# Design review: a nanobody against an Acidocella aminolytica surface antigen protein

The target was a surface antigen domain-containing protein from Acidocella aminolytica, or possibly one domain of it.

Target sequence: MSGIPTGVMTSGDWSAFQAAAQKLLGEMPSTLGQHQDWKGPSGASGTLTIERIYEKDDMPCRTLGSVFNTKTNPGTYQYKLNMCRDSKGEWKILS

Starting nanobody: DVQLVESGGGSVQAGGSLRLSCAASGRTSSILQMAWFRQAPGKEREFVVAINLLVGLTSYADSVKGRFTISVDNAKDTVYLQMNSLKPEDTAVYYCAASVLILGPSSKSKYWGLGTQVTVSS

Backbone model:
């Protein structure tokens, strides 16, 4: 659909991103360099990669490297997400 | 959980300006995108603007481009919407939304505020 913002992620794009993160972090044991690609319905796409495996406060933690593109921006964007799994089994970004 | 509270709504004559605020609290480190939506009476909720906090990219609906500006104060976990050159067609309840990354059996990916009324009279 024309009119979907291409510089930011739509609800469907976030769902695709979340599914990739869920798949990547659900595969145990984690392996450095393990990755998962994703592609959203608006043309946003990317790769999540496990770049670090560690523990903090007795929680398993991972650093995910995120590389993604949008349809309207020619550059590839890079970001890191530090996520830990709490006692309820939920992965969350640490502040 | 994330809580979002909008403020700054009100009444203004056409051509005027308003500044909306959206204060986020709770697990704000999990917020990856902030957005404003609006809903006029009898219409479906429509997109206004979003900012992707991972990469700093913004996108505006065509109907507000050049008139509205989104900004973020990361130190206060607050997003602003500066609305200039307001038109009667901008009259709506404005909602703040956050896209979050929390993964698990009962995860929730999007949070909404309760909204703030903006009324633009001719």
């Amino acid at each position: 659909m024309s009119g979907i913002p291409t510089g930011v992620m739509t609800s469907g794009d976030w769902s695709a991103f979340q599914a990739a993160a869920q798949k990547l972090l659900g595969e145990m044991p984690s392996t450095l360099g393990q990755h998962q690609d994703w592609k959203g319905p608006s043309g946003a796409s990317g790769t999540l990669t496990i770049e670090r495996i560690y523990e903090k406060d007795d929680m398993p933690c991972r650093t995910l490297g995120s590389v993604f593109n949008t349809k309207t921006n020619p550059g590839t964007y890079q970001y890191k997400l530090n996520m830990c799994r709490d006692s309820k089994g939920e992965w969350k970004i640490l502040s | 959980d994330v809580q979002l509270v909008e403020s700054g709504g009100g009444s203004v004559q056409a051509g005027g300006s308003l500044r909306l605020s959206c204060a986020a609290s709770g697990r704000t480190s999990s917020i990856l995108q902030m957005a404003w939506f609006r809903q006029a009476p009898g219409k479906e909720r429509e997109f206004v603007v979003a900012i992707n906090l991972l990469v700093g990219l913004t996108s505006y609906a065509d109907s507000v481009k050049g008139r509205f500006t989104i900004s973020v104060d990361n130190a206060k976990d607050t997003v602003y919407l500066q609305m200039n050159s307001l038109k009667p067609e901008d009259t709506a309840v404005y909602y703040c939304a956050a896209s979050v990354l929390i993964l698990g059996p009962s995860s929730k990916s999007k949070y909404w505020g309760l909204g703030t009324q903006v009324t633009v009279s001719s």

The site on the target comprised a loop from Pro5 to Met9, a helix bearing Trp14, Phe17, Gln18 and Gln22, and strands bearing Phe68, Tyr77, Tyr79, Met83 and Gly89 to Ser95. Numbering is sequential along each chain and follows no antibody scheme.

All structures and binding outcomes here were computed, and none was measured. Substitutions always refer to the binder, and each mutant was made from the best design so far.

## 1. Leu54Arg

Leu54, in the binder's CDR2, rested against target Tyr79. Benchmarked against the starting design, the Leu54Arg mutant ranked higher for predicted binding and was carried forward.

Arginine kept that contact and hydrogen-bonded to the backbone of target Lys80 and Ser95. Its long stem and polar tip probably allowed both, outweighing packing lost elsewhere on target Val8 and Tyr77.

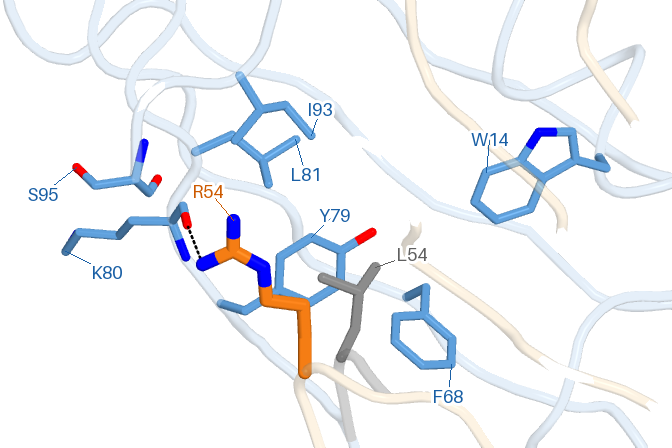
Leu54Arg, with the old side chain gray, the new one orange, and target residues including Tyr79, Lys80 and Ser95 blue. In every panel, a dashed line is a polar contact in that particular model; the text counts only contacts that most of the models share.

## 2. Ser29Leu, Gln33Glu, Ser107Ala

In CDR1, Ser29 hydrogen-bonded to the backbone of target Ile93, and Gln33 to that of Met9. CDR3's Ser107 only grazed target Gln18 and Glu90. Together, the substitutions seemed to help predicted binding, and all were kept.

Leu29 traded its hydrogen bond for packing on target Leu94. Glu33 bonded to the backbone of target Val8 and lay against Val8 and Trp14, while binder Phe47 and Asn52 gained contacts along the same target loop. A closer fit there may explain the gain, though no substitution was isolated.

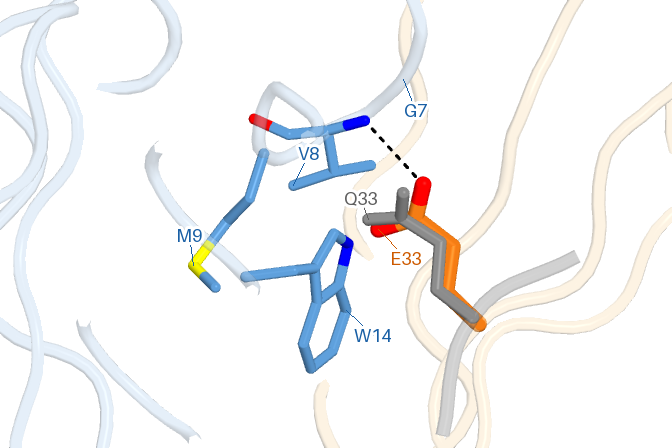
Gln33Glu beside target Gly7, Val8, Met9 and Trp14.

## 3. Asn52Gly, Ser99Val, Ile102Val

Binder Asn52 touched target Val8, Ser99 met target Trp14, and Ile102 brushed target Gln18 and Glu90 to Lys92. The mutant showed reduced predicted binding and was dropped.

Val99 still met Trp14, but Gly52 hardly reached Val8 and Val102 only skimmed Gln18. Binder Leu32 and Glu33 also lost packing. Removing the side chain at 52 may have contributed.

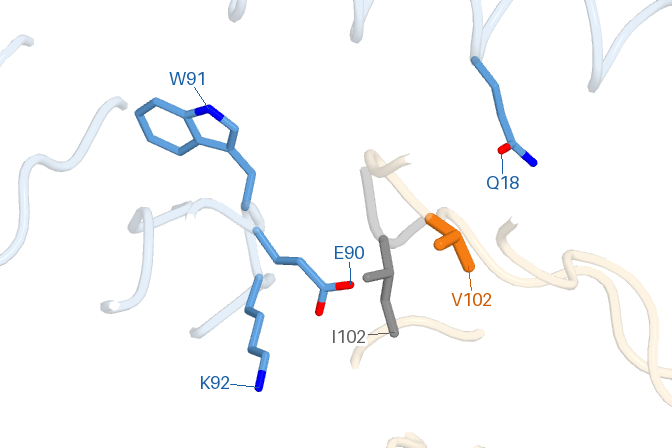
Ile102Val near target Gln18, Glu90, Trp91 and Lys92.

## 4. Arg27Glu, Val55Phe, Leu103Phe

Binder Arg27 lay against target Lys92 despite their like charges, and Val55 sat among target Phe68, Tyr77 and Tyr79. Leu103 contacted target Ala21, Gln22 and Trp91, pairing backbones with Trp91. Predicted recognition of the target was far poorer than in the best design so far.

The mutant had no reliable pose. Larger rings may have crowded their sites, masking any benefit of reversing the charge near Lys92.

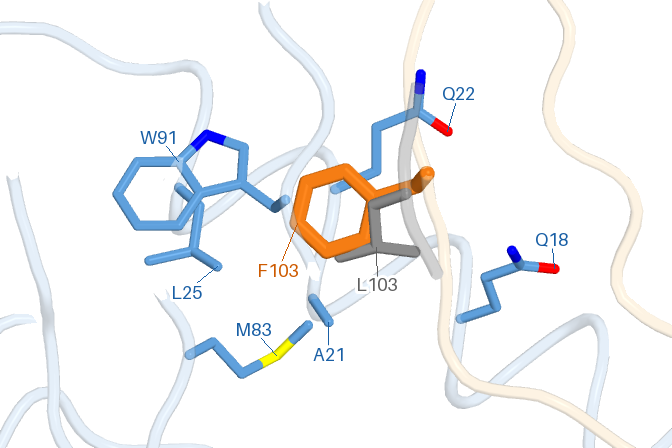
Leu103Phe among target Ala21, Gln22, Met83 and Trp91.

## 5. Arg54Asn, Ser59Ile, Ser109Gly

Binder Arg54 engaged target Tyr79 and the Lys80 and Ser95 backbone. Ser59 touched target Val8, and Ser109 grazed target Gln18. Against the best design so far, the mutant ranked far lower for predicted binding.

Ile59 added target Asn73 and Gly109 stayed marginal, but Asn54 held no stable contact and binder Val55 left target Phe68. Asparagine was probably too short to replace arginine, although the other substitutions may share the cost.

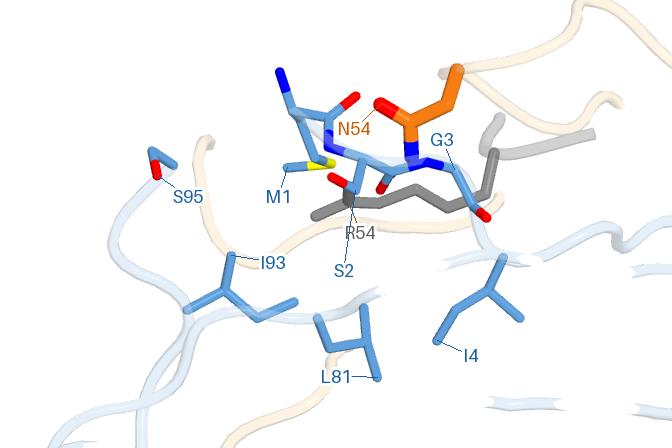
Arg54Asn with target Met1 to Ile4, Leu81, Ile93 and Ser95.

## 6. Asn52Asp

Asn52, in CDR2, leaned on target Val8. This substitution alone seemed to hurt predicted binding and was not kept.

Asp52 made only glancing contact with target Val8, Phe68 and Tyr79. Binder Val55 lost Phe68, although Arg54 gained target Leu81. Since aspartate and asparagine are similar in size, the likely cost was placing a charge beside nonpolar groups.

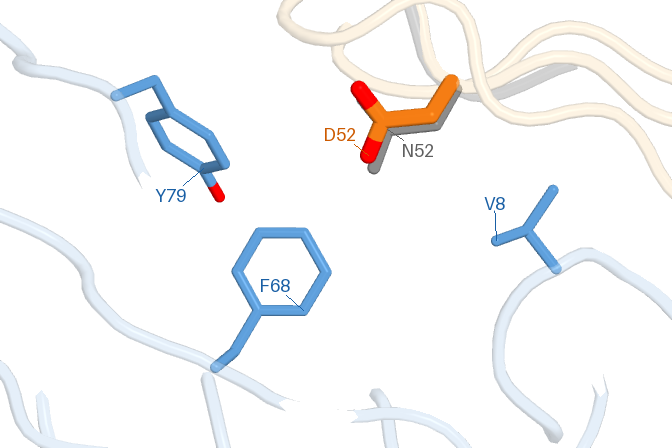
Asn52Asp beside target Val8, Phe68 and Tyr79.

## 7. Val100His, Ile102Tyr, Gly104Tyr

These CDR3 residues touched the target lightly: Val100 at Gln18, Ile102 at Gln18 and Glu90 to Lys92, and Gly104 at Gln22 and Glu90. The mutant showed greatly reduced predicted binding.

It could not be placed with confidence. Bulky rings, or the loss of glycine's flexibility, may have reshaped CDR3.

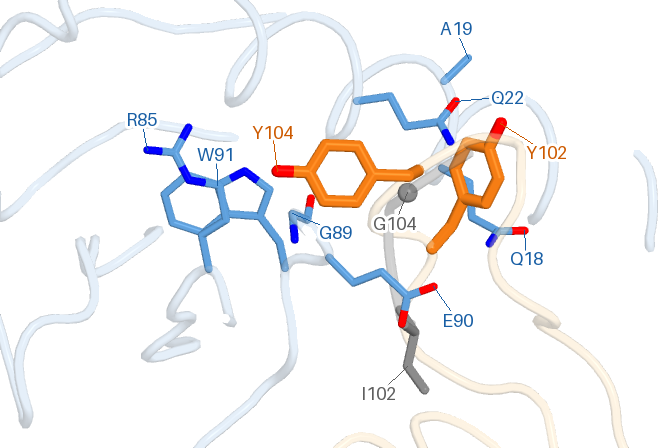
Ile102Tyr and Gly104Tyr, overlaid on the earlier pose, near target Gln18, Gln22 and Glu90.

## 8. Leu103Met, Gly104Asn, Ser106Phe

Binder Leu103 nestled against target Ala21, Gln22 and Trp91. Gly104 skimmed target Gln22 and Glu90, and Ser106 only Glu90. Modelled recognition was much poorer than in the best design so far.

No dependable pose emerged, so contacts could not explain the loss. An altered CDR3 conformation was one possibility.

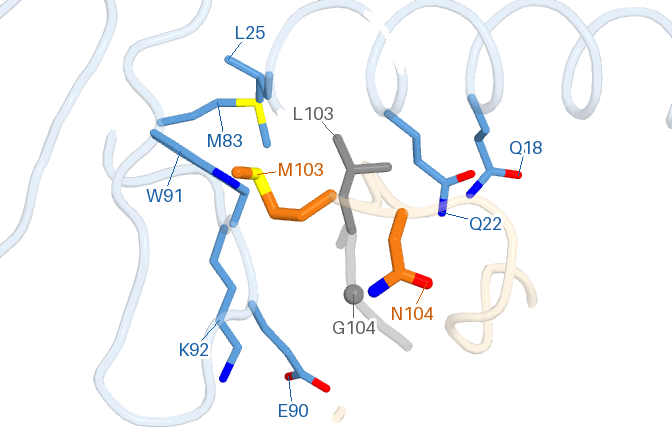
Leu103Met and Gly104Asn, overlaid on the earlier pose, near target Gln22, Met83 and Trp91.

## 9. Ser30Asp, Glu33Lys, Ser59Arg

Binder Ser30 brushed target Lys92 and Ile93. Glu33 bonded to the target's Val8 backbone and contacted Val8 and Trp14, while Ser59 also met Val8. Benchmarked against the best design so far, the mutant ranked far lower for computed binding.

Its placement was uncertain. Long, positively charged side chains at 33 and 59 may have been hard to accommodate together around Val8.

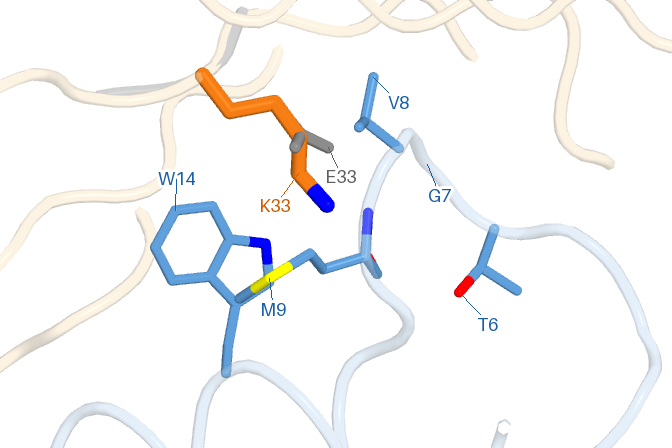
Glu33Lys, overlaid on the earlier pose, beside target Val8, Met9 and Trp14.

## 10. Ser30Asn, Ser99Gln, Ser109Asn

Binder Ser30 only just reached target Lys92 and Ile93, Ser99 rested on target Trp14, and Ser109 grazed target Gln18. The substitutions seemed to help predicted binding, and this mutant became the best design so far.

Asn30 packed against Ile93 and hydrogen-bonded to its backbone, Gln99 stayed on Trp14, and Asn109 hydrogen-bonded to Gln18. Binder Leu103 also gained target Met83. The longer amides probably bridged gaps that serine could not, though their separate contributions were unresolved.

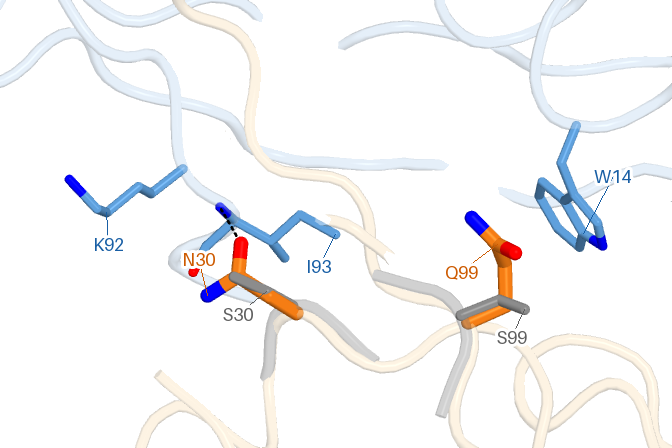
Ser30Asn and Ser99Gln with target Trp14, Lys92 and Ile93.

## 11. Glu33Ile

Binder Glu33 now hydrogen-bonded to the backbone of target Val8 and Met9, besides touching Val8 and Trp14. The Glu33Ile mutant showed sharply reduced predicted binding and was discarded.

Isoleucine preserved the packing but lost the hydrogen bonds. Binder Phe47 left target Thr6 and Gly7, although Ala50 and Ser59 gained contacts on that loop. This suggested that the loop's backbone needed a polar partner, for which hydrophobic contact was no replacement.

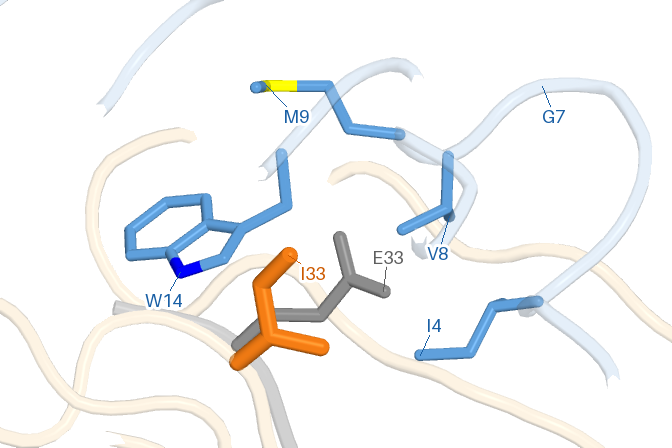
Glu33Ile beside target Gly7, Val8, Met9 and Trp14.

## 12. Leu32Phe, Thr58Leu, Leu103Asn

Binder Leu32 sat against target Trp14, Phe17 and Ile93, and Thr58's backbone bonded to target Asn73. Leu103 lay among target Ala21, Gln22, Met83 and Trp91. Predicted recognition fell far below that of the best design so far.

No trustworthy pose resulted. Enlarging one leucine and making the other polar may have disturbed both hydrophobic patches.

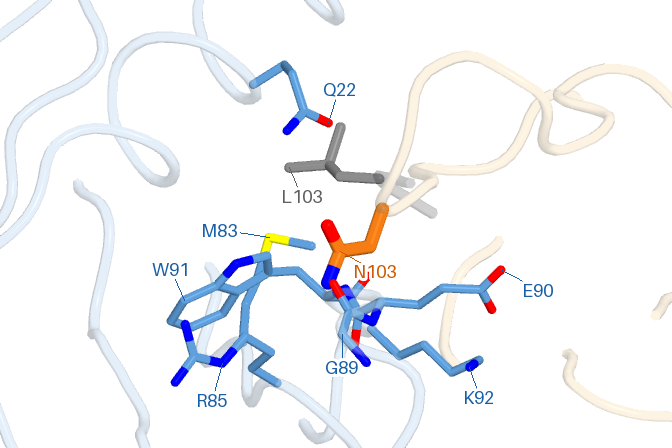
Leu103Asn, overlaid on the earlier pose, near target Gln22, Met83 and Trp91.

## 13. Arg27Lys, Leu32Gly, Thr58Ile

Binder Arg27 touched target Lys92, Leu32 bridged target Trp14, Phe17 and Ile93, and Thr58 bonded to target Asn73. Compared with the best design so far, the mutant ranked much lower for predicted binding.

Lys27 remained near Lys92 without packing, Gly32 scarcely reached Trp14, and Ile58 lost the hydrogen bond. Binder Arg54 also released target Ser95, while CDR3 contacts shifted. Emptying the space Leu32 had filled was plausibly part of the cost.

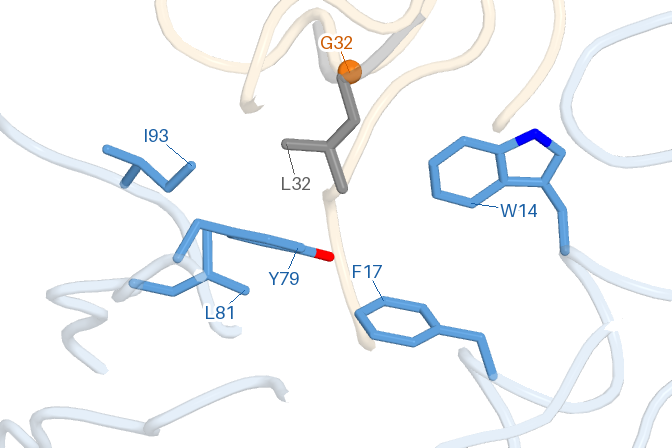
Leu32Gly facing target Trp14, Phe17 and Ile93.

## 14. Ala50Ile, Gln99Leu, Leu103Arg

Binder Ala50 met target Gly7, Gln99 met target Trp14, and Leu103 occupied the pocket by target Met83 and Trp91. The substitutions seemed to hurt predicted binding severely.

The mutant found no convincing placement. Arginine probably suited that largely nonpolar pocket poorly, but added bulk at 50 or lost polarity at 99 could also have mattered.

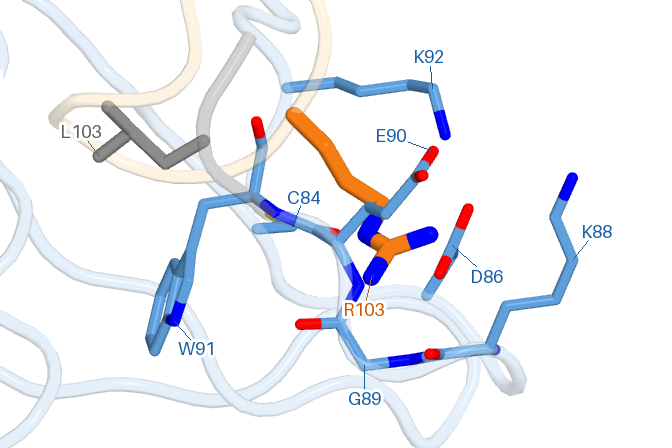
Leu103Arg, overlaid on the earlier pose, near target Asp86, Glu90 and Trp91.

## 15. Arg27Gln, Gly104Ser, Asn109Tyr

Binder Arg27 lay along target Lys92, Gly104's backbone hydrogen-bonded to target Gln22, and Asn109 bonded to target Gln18. The mutant showed much weaker predicted binding.

Its contacts could not be assigned reliably. The CDR3 substitutions may have disrupted bonding to the helix, outweighing any relief of repulsion near Lys92.

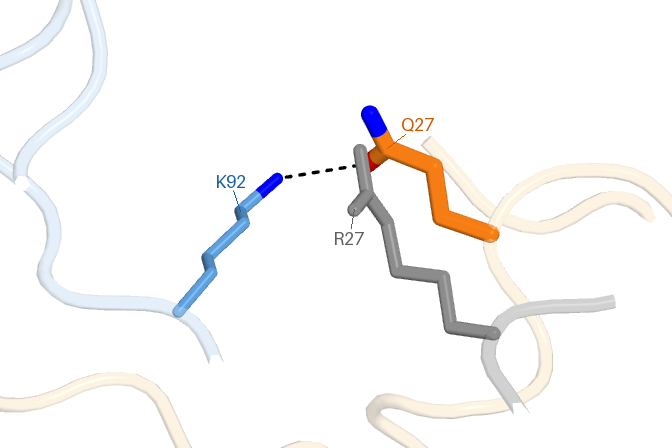
Arg27Gln beside target Lys92.

## 16. Asn30Ser, Leu32Phe, Leu103Glu

Binder Asn30 bonded to the backbone of target Ile93. Leu32 covered target Trp14, Phe17 and Ile93, and Leu103 filled the pocket by target Trp91. Computed recognition was far poorer than in the best design so far.

The pose was unresolved. A carboxylate in the pocket, crowding at 32 and a shorter reach at 30 were all possible causes.

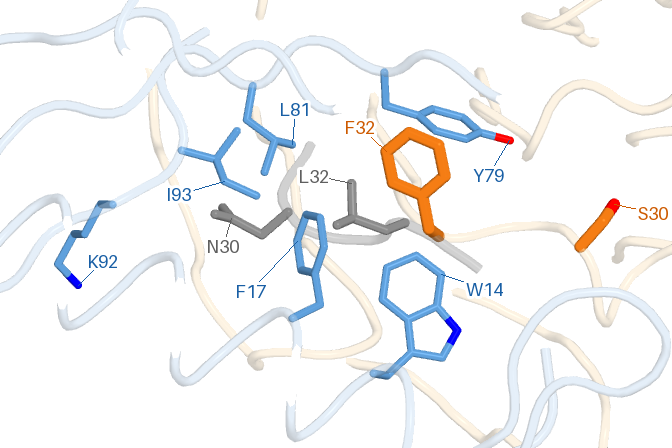
Leu32Phe and Asn30Ser near target Trp14, Phe17, Lys92 and Ile93.

## 17. Leu32Ile, Leu103Met, Asn109Pro

Binder Leu32 contacted target Trp14, Phe17 and Ile93, Leu103 sat between the target's helix and Trp91, and Asn109 bonded to target Gln18. Against the best design so far, the mutant ranked far lower for predicted binding.

Met103 kept leucine's contacts and added target Leu25, and binder Leu101 gained Ile93. However, Ile32 retained only Trp14, and Pro109 lost the hydrogen bond. These losses offered the more visible explanation, without clearing methionine.

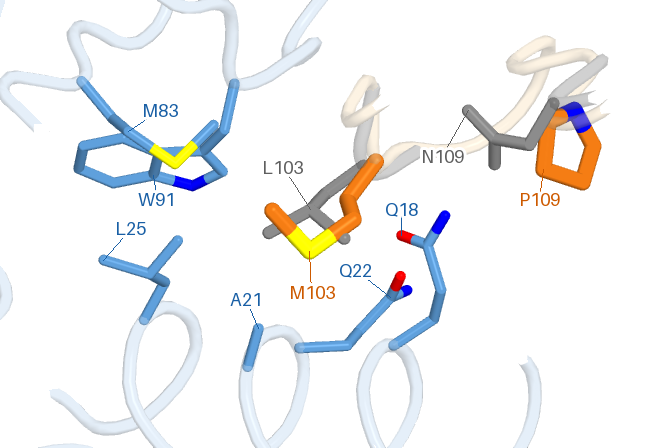
Leu103Met and Asn109Pro with target Gln18, Gln22, Leu25 and Trp91.

## 18. Arg54Leu

Binder Arg54 rested on target Tyr79 and bonded to the Ser95 backbone. Restoring the original leucine seemed to hurt predicted binding, so arginine stayed.

Leu54 packed against target Tyr79 and Leu81 but lacked the hydrogen bond, and binder Leu32 lost target Phe17 and Ile93. As in the first mutant, reaching the target's backbone appeared to be worth more than nonpolar packing alone.

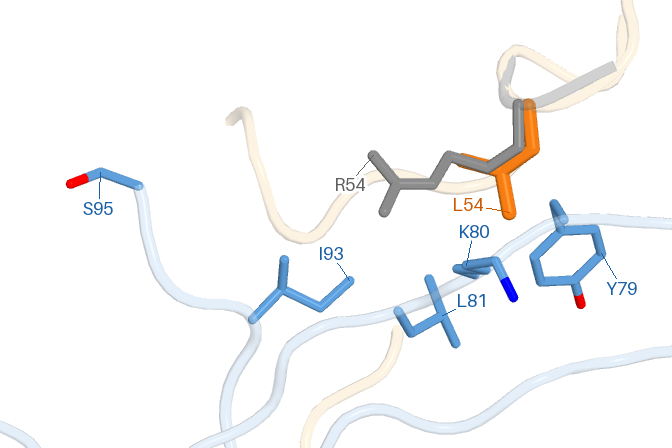
Arg54Leu beside target Tyr79, Leu81 and Ser95.

## The final design

The best design overall was mutant 10, carrying Ser29Leu, Ser30Asn, Gln33Glu, Leu54Arg, Ser99Gln, Ser107Ala and Ser109Asn. It ranked far above the start for predicted binding, and its interface was modelled with confidence.

Final sequence: DVQLVESGGGSVQAGGSLRLSCAASGRTLNILEMAWFRQAPGKEREFVVAINLRVGLTSYADSVKGRFTISVDNAKDTVYLQMNSLKPEDTAVYYCAAQVLILGPSAKNKYWGLGTQVTVSS

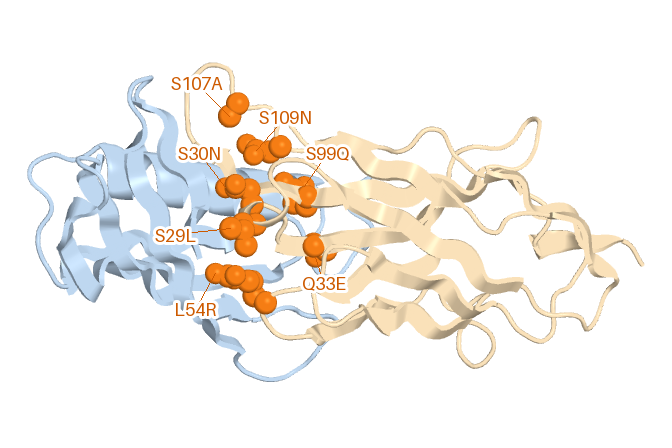
The final complex, with the target pale blue, the binder pale orange and side chains that differ from the start as orange spheres.

## What this target wants from a binder

The predictions favored polar side chains that reach the target's backbone. The clearest evidence came from single substitutions: binder Glu33, facing target Val8 and Met9, was much preferred to isoleucine, and Arg54, reaching target Ser95, was preferred to leucine. Neutral Asn52 also did better than aspartate beside target Val8. Amides at binder positions 30, 99 and 109, facing target Ile93, Trp14 and Gln18 respectively, were favored as a group.

Hydrophobic packing carried much of the remaining modelled interface. Binder Leu32 covered target Trp14, Phe17 and Ile93, Val55 met the strands' aromatic residues, and Leu101 and Leu103 lay between helix and strands. Every mutant replacing Leu32, Leu103 or Gly104 fared far worse, though always alongside other substitutions, so the predictions supported keeping them without establishing each one's share.

The predictions disfavored losing hydrogen bonds at binder positions 33 and 54 or adding negative charge at 52. Less directly, they argued against resizing Leu32, placing polar or charged residues at 103, and adding aromatic bulk to CDR3. Binder Arg27's like charge beside target Lys92 remained an open question, because that position was never changed alone.